Fitting a nanobody to a Parvularculaceae transcriptional repressor

A surface rich in alanine and glycine gives a binder few side chains to grip. This site on a transcriptional repressor from a Parvularculaceae bacterium posed that problem: small residues and exposed backbone, spread over helices and loops, lay among a few larger hydrophobic groups and several charged ones. A nanobody had to cover the nonpolar parts without leaving buried polar groups short of partners.

Target sequence: MSSESKRVLEAAGVQPTRIRLALAEYLFDGVNKHVTVQQAFDILRGKRLQPSLASLYNTLNEFCRAGLIRKVSLDGGAAWFDTNMAPHYHLYHEDEGRLEDIDTDALKITGRPQLPKGATVRTIDVIIRVASR

Starting nanobody: QVQLVESGGGLVQPGGSLRLSCAASGFTLSKYGLYWVRQAPGKGPEWLSHMGPSSDDTKYTDSVKGRFTISRDNAKNTLYLQMNSLKPDDTAVYYCVALRANPPPLLYWGQGTQVTVSS

In silico complex, binder last:
């Protein structure tokens, strides 16, 4: 078992169980990735671990609540989980069903919407949907 | 050399306020998940609050929600915990933690600062 994955989970206040350690070893392997619950299930099955999809979804949400990963909201599809916690936007390749990170400075956003009294901008999220032709 | 140094602890009466600071050197806080953790005498650690690299990712445990506020100043490379309405049960050593799980996994803990709430 990776002692680094155990240290990561413990630092975020997540008790390291066998399933959580295996998932953390995959997610935090040094390469940022996007994953659905089904993809995480398939990875764990390759390691001879088969938690239920519901249990795995709950584990991924626990990682979100602990600040280790974040959710990416897309319409009409499975939930995506993203290991890249830095500010960024996404390109969604509709033909492939694939998310790609893009830097926030790849886009220039101008204008200032009028905000409700006392509100401040918390985040700006951008998803650019592309299809090949 | 990389380190986190907490400050701002001390003795305060119940109902009082303190602001803890956590200054980072040798690395840039804005790239890390940032946590406040406390440990009271004879008890296990308690994760109080965290924020992600962007300020939109702020969470609090129920025992401090509404009383404590996590914030950071990227220009000063410093994390803060504003603690209001302090109670004797808040007496603990307070630690800051910086974590970047991916990539590469990097983890730093501060040495802690004592907060004592008593009359």
């Amino acid at each position: 078992m990776s002692s680094e994955s155990k240290r990561v989970l413990e630092a975020a206040g997540v008790q390291p169980t066998r399933i959580r350690l295996a998932l953390a070893e995959y997610l935090f392997d040094g390469v940022n990735k996007h994953v659905t619950v089904q993809q995480a299930f398939d990875i764990l099955r390759g390691k001879r671990l088969q938690p239920s999809l519901a249990s795995l979804y709950n584990t991924l949400n626990e990682f979100c609540r602990a600040g280790l990963i974040r959710k990416v909201s897309l319409d009409g599809g499975a939930a995506w989980f993203d290991t890249n916690m830095a500010p960024h936007y996404h390109l969604y390749h509709e033909d492939e069903g694939r998310l790609e990170d893009i830097d926030t400075d790849a886009l220039k956003i101008t204008g200032r919407p009028q905000l409700p009294k006392g509100a401040t901008v918390r985040t700006i999220d951008v998803i650019i949907r592309v299809a090949s032709r | 050399q990389v380190q986190l140094v907490e400050s701002g602890g001390g003795l305060v009466q119940p109902g009082g306020s303190l602001r803890l600071s956590c200054a980072a050197s040798g690395f840039t806080l804005s790239k890390y998940g940032l946590y406040w953790v406390r440990q009271a005498p004879g008890k296990g650690p308690e994760w109080l609050s965290h924020m992600g690299p962007s300020s939109d990712d702020t969470k609090y445990t129920d025992s401090v929600k509404g009383r404590f506020t996590i914030s950071r100043d990227n220009a000063k490379n410093t994390l803060y915990l504003q603690m209001n309405s302090l109670k004797p049960d808040d007496t603990a050593v307070y630690y800051c933690v910086a974590l970047r799980a991916n990539p590469p996994p990097l983890l730093y803990w501060g040495q802690g600062t004592q907060v004592t709430v008593s009359s």

Every structure and every verdict on binding here came from prediction, and nothing was measured. Residues are numbered sequentially along each chain, not by an antibody convention. Each trial made one mutation in the incumbent, the best design so far, and was judged against it.

The first trial, S55F in CDR2, left predicted binding about the same. Serine had only grazed target R122, whereas phenylalanine rested against target T123. The new contact brought no evident advantage, and the starting design remained the incumbent.

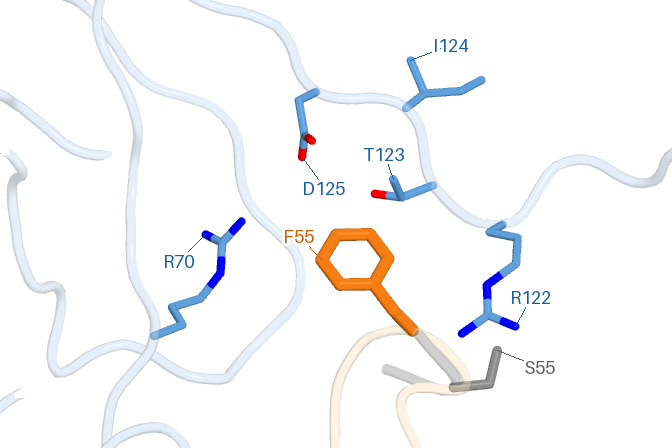
Binder mutation S55F near target R122 and T123, with the old side chain gray, the new one orange and target residues blue. These views use one predicted model apiece and draw its polar contacts as dashes; some don't hold up in repeat predictions, and the text doesn't count them.

With L99I in CDR3, predicted binding was far weaker. Leucine had lightly touched target V8, A11, A12 and L68, and the variant could not be placed reliably on the target. Isoleucine is the same size but branches at the beta carbon, next to the backbone, so shape was the likely problem. Leucine stayed.

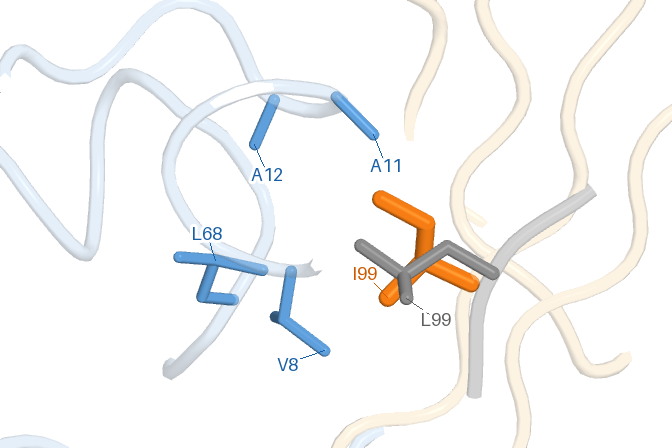
Binder mutation L99I beside target V8, A11, A12 and L68.

N102Q, also in CDR3, was predicted to boost binding and became the incumbent. Asparagine had hydrogen-bonded to the backbone of target L27, G30 and V31 while lying against F28 and G30. Glutamine preserved these contacts except the V31 bond, and added a bond to target N32. Neighbouring binder P103 also gained contact with target F28 and D29. An extra methylene probably let the same amide group settle more comfortably along this loop.

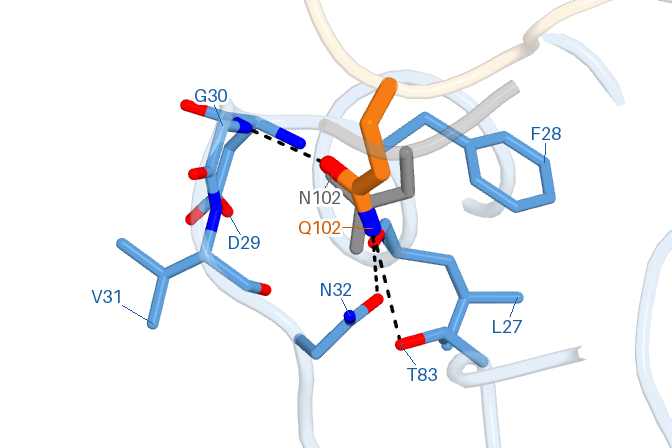
Binder mutation N102Q with target residues L27 through N32 and T83.

Predicted binding fell sharply with A101L in CDR3, and the mutation was dropped. Alanine had sat against target F28, but the leucine variant had no dependable bound arrangement. Its forked side chain may have fitted poorly there, although no new contacts were available to confirm this.

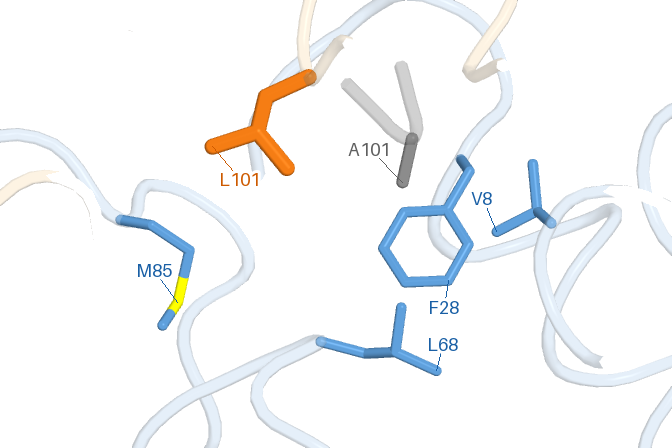
Binder mutation A101L, laid onto the earlier design's pose, near target V8, F28 and L68.

L99T was predicted to be very harmful and was likewise discarded. In the incumbent, the leucine lay against target V8 and A11; with threonine, no trustworthy complex emerged. Threonine is shorter, more polar and beta-branched, any of which could have spoiled the fit to this nonpolar patch.

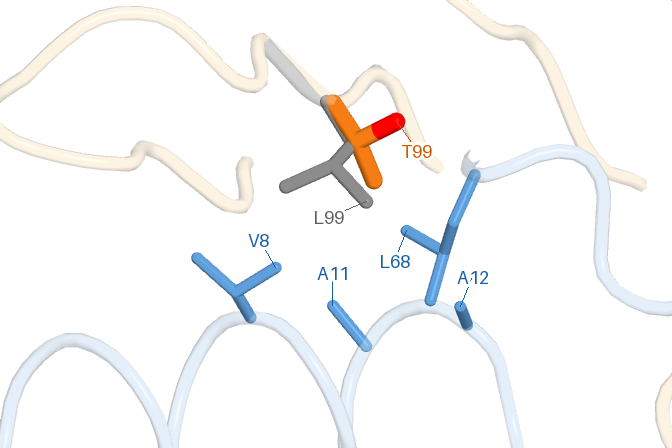
Binder mutation L99T, laid onto the earlier design's pose, near target V8, A11 and A12.

The next trial, L99V, was predicted to diminish binding greatly, so leucine again stayed. Its contacts with target V8 and A11 gave way to an uncertain placement of the nanobody. Valine resembles threonine without the hydroxyl, so polarity alone could not explain the pattern. Isoleucine, threonine and valine share beta branching, which suggested that this position needed leucine's more distant fork, either to reach the helix or to preserve the shape of CDR3.

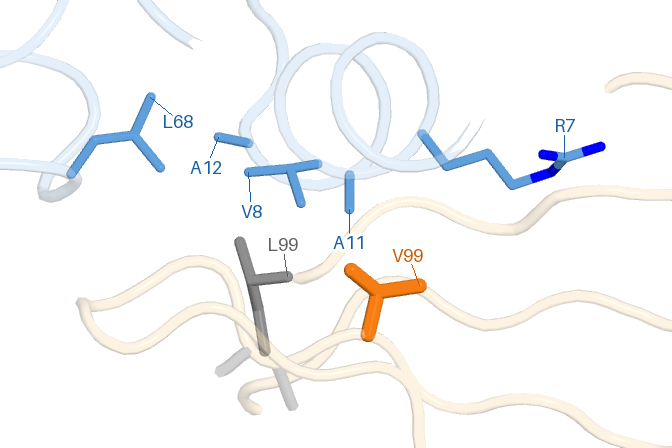
Binder mutation L99V beside target V8, A11, A12 and L68.

H50G in CDR2 made predicted binding much weaker and was rejected. Histidine had covered target R65, A66 and G67 and hydrogen-bonded to the G67 backbone. Glycine has no side chain to do either job, and the variant lacked a reliable binding position. Added backbone flexibility may also have contributed.

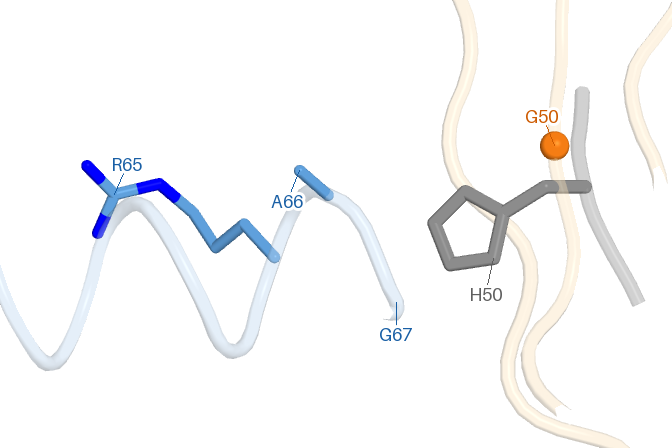
Binder mutation H50G beside target R65, A66 and G67.

Predicted binding was stronger with P105I in CDR3, which joined N102Q in the incumbent. Both proline and isoleucine touched target E4 and V8, while binder A101 now reached V8 as well. Isoleucine may have covered the helix better, or removing proline's backbone constraint may have let the loop adjust. The contacts did not distinguish these explanations.

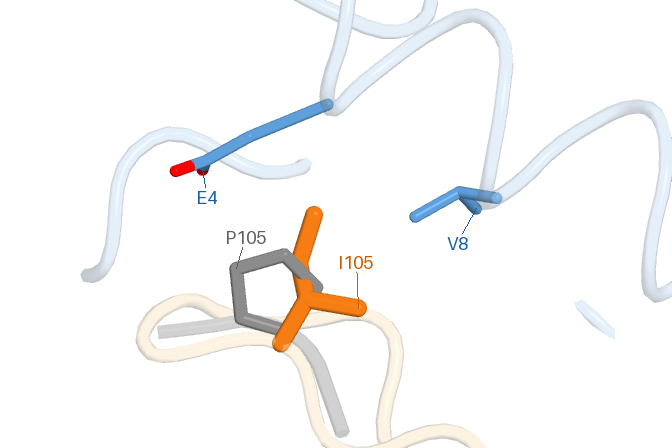
Binder mutation P105I beside target E4 and V8.

L107I, further along CDR3, was predicted to be helpful and was carried forward too. Leucine had contacted target A11, and isoleucine contacted both A11 and R7. Arginine has a hydrocarbon stem that can accommodate a nonpolar neighbour, so broader coverage of the helix was a plausible reason. The gain came despite the loss of binder A101's contact with target V8 and of a bond from binder Q102 to the target V31 backbone, which had come and gone between models.

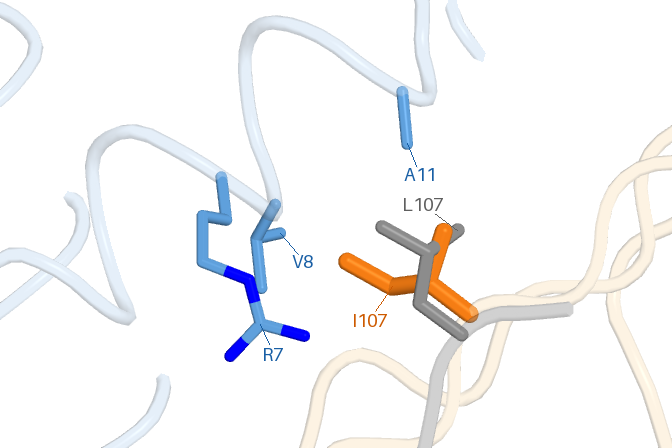
Binder mutation L107I beside target R7, V8 and A11.

S55K left predicted binding essentially unchanged and was not adopted. Serine had brushed target R122, and lysine found no consistent partner, although binder K59 picked up contact with target R65. Together with the phenylalanine result, this suggested that position 55 contributed little.

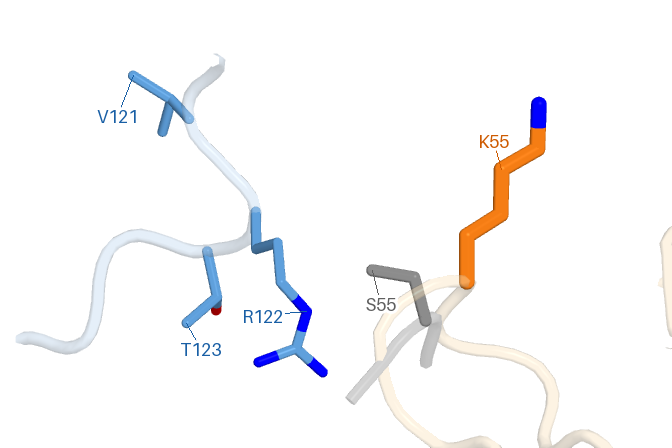
Binder mutation S55K near target V121, R122 and T123.

A101G was predicted to diminish binding severely, and alanine was retained. The mutation removed the methyl group that had met target F28, and no convincing complex was obtained. Lost packing or a looser CDR3 could have been responsible. Neither trimming this side chain nor enlarging it to leucine had been tolerated.

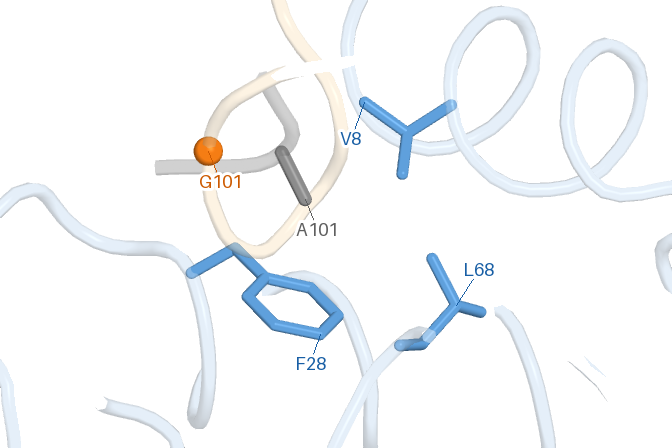
Binder mutation A101G, laid onto the earlier design's pose, near target V8, F28 and L68.

For Y35M in CDR1, predicted binding was far weaker, so the incumbent stood. Tyrosine had rested on target A12 and hydrogen-bonded to the backbone of target A66. Methionine touched A11 and A12 but lacked that bond; the nanobody shifted, and binder D56 lost its packing against target T123. Tyrosine's rigid ring and hydroxyl probably helped set the orientation by bridging separate parts of the site.

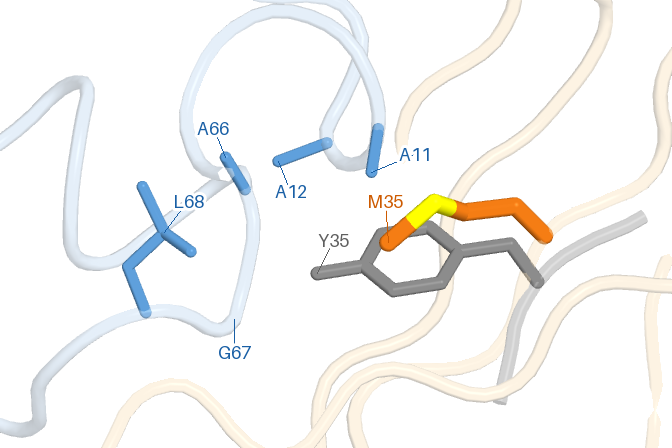
Binder mutation Y35M beside target A11, A12 and A66.

A101H was predicted to be harmless, though it did not displace the incumbent. Where alanine had touched target F28, histidine reached V8, F28 and L68 and hydrogen-bonded to the L68 backbone. Binder K59 also met target R65. However, binder Q102 lost its packing on target G30 and its bond to N32, and binder D56 stopped packing against target R122, so gains and losses may have cancelled. Size alone therefore could not explain the leucine result: a flat ring able to hydrogen-bond apparently fitted where a branched aliphatic group did not.

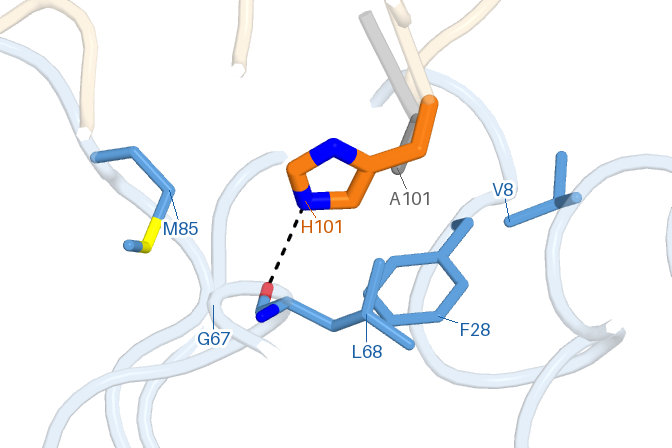
Binder mutation A101H beside target V8, F28 and L68.

I107T made no appreciable difference to predicted binding, and isoleucine was kept. Threonine maintained the contacts with target R7 and A11 and added a hydrogen bond to R7. Elsewhere, binder D56 lost packing against target R122, and binder Q102 lost a bond to target T83. A new hydrogen bond need not bring a net gain, partly because both partners must give up bonds to water.

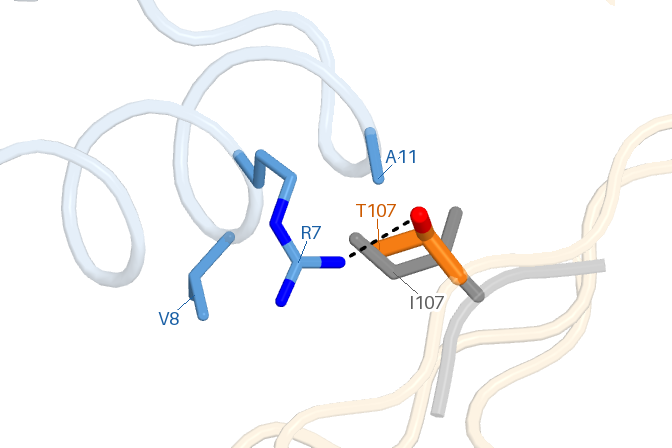
Binder mutation I107T beside target R7, V8 and A11.

D56N in CDR2 was predicted to be neutral for binding and was not retained. Aspartate had lain against target R122 and T123, with a backbone hydrogen bond to R122 and a further bond to T123. Asparagine kept only the packing against R122. The contacts did not explain why this cost so little, though the lost interactions may simply have been dispensable.

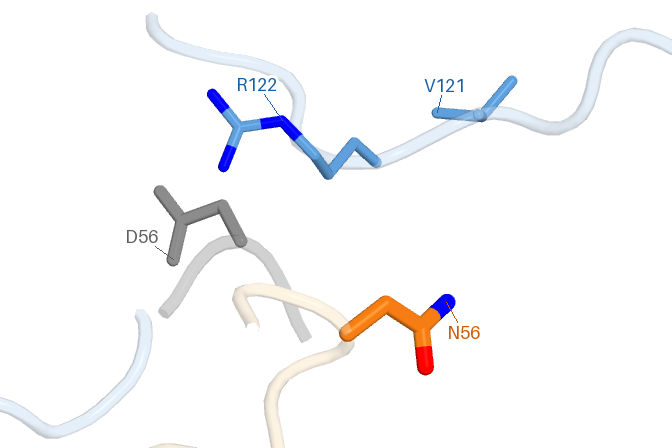
Binder mutation D56N, with the old binder laid onto the new pose, near target V121 and R122.

The best design overall combined N102Q, P105I and L107I, all in CDR3. Its predicted binding was far stronger than that of the starting nanobody, and its interface was modelled with confidence.

Final nanobody: QVQLVESGGGLVQPGGSLRLSCAASGFTLSKYGLYWVRQAPGKGPEWLSHMGPSSDDTKYTDSVKGRFTISRDNAKNTLYLQMNSLKPDDTAVYYCVALRAQPPILIYWGQGTQVTVSS

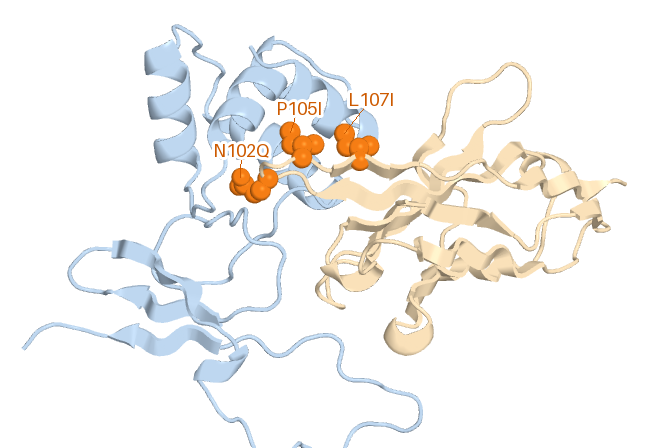
The whole final complex, with the target pale blue, the binder pale orange and the side chains changed by N102Q, P105I and L107I as orange spheres.

The predictions favored a binder that combined close nonpolar packing with hydrogen bonds to the target's backbone. Binder Y35 supplied a ring and hydroxyl spanning target A12 and A66, H50 a ring over target A66 and G67, and L99 a leucine against target V8 and A11. Binder W47, P53 and P103 also lined the interface but were never varied. Around this core, the preferred choices were glutamine at 102, offering a long amide to the target loop from L27 to N32, and isoleucines at 105 and 107 along the helix bearing target E4, R7, V8 and A11. Threonine served about as well at 107, position 101 accepted alanine or histidine against target F28, and the mutations tried at 55 and 56 mattered little. The predictions argued against beta-branched residues at 99, glycine at 50 or 101, leucine at 101, and methionine in place of the bridging tyrosine at 35.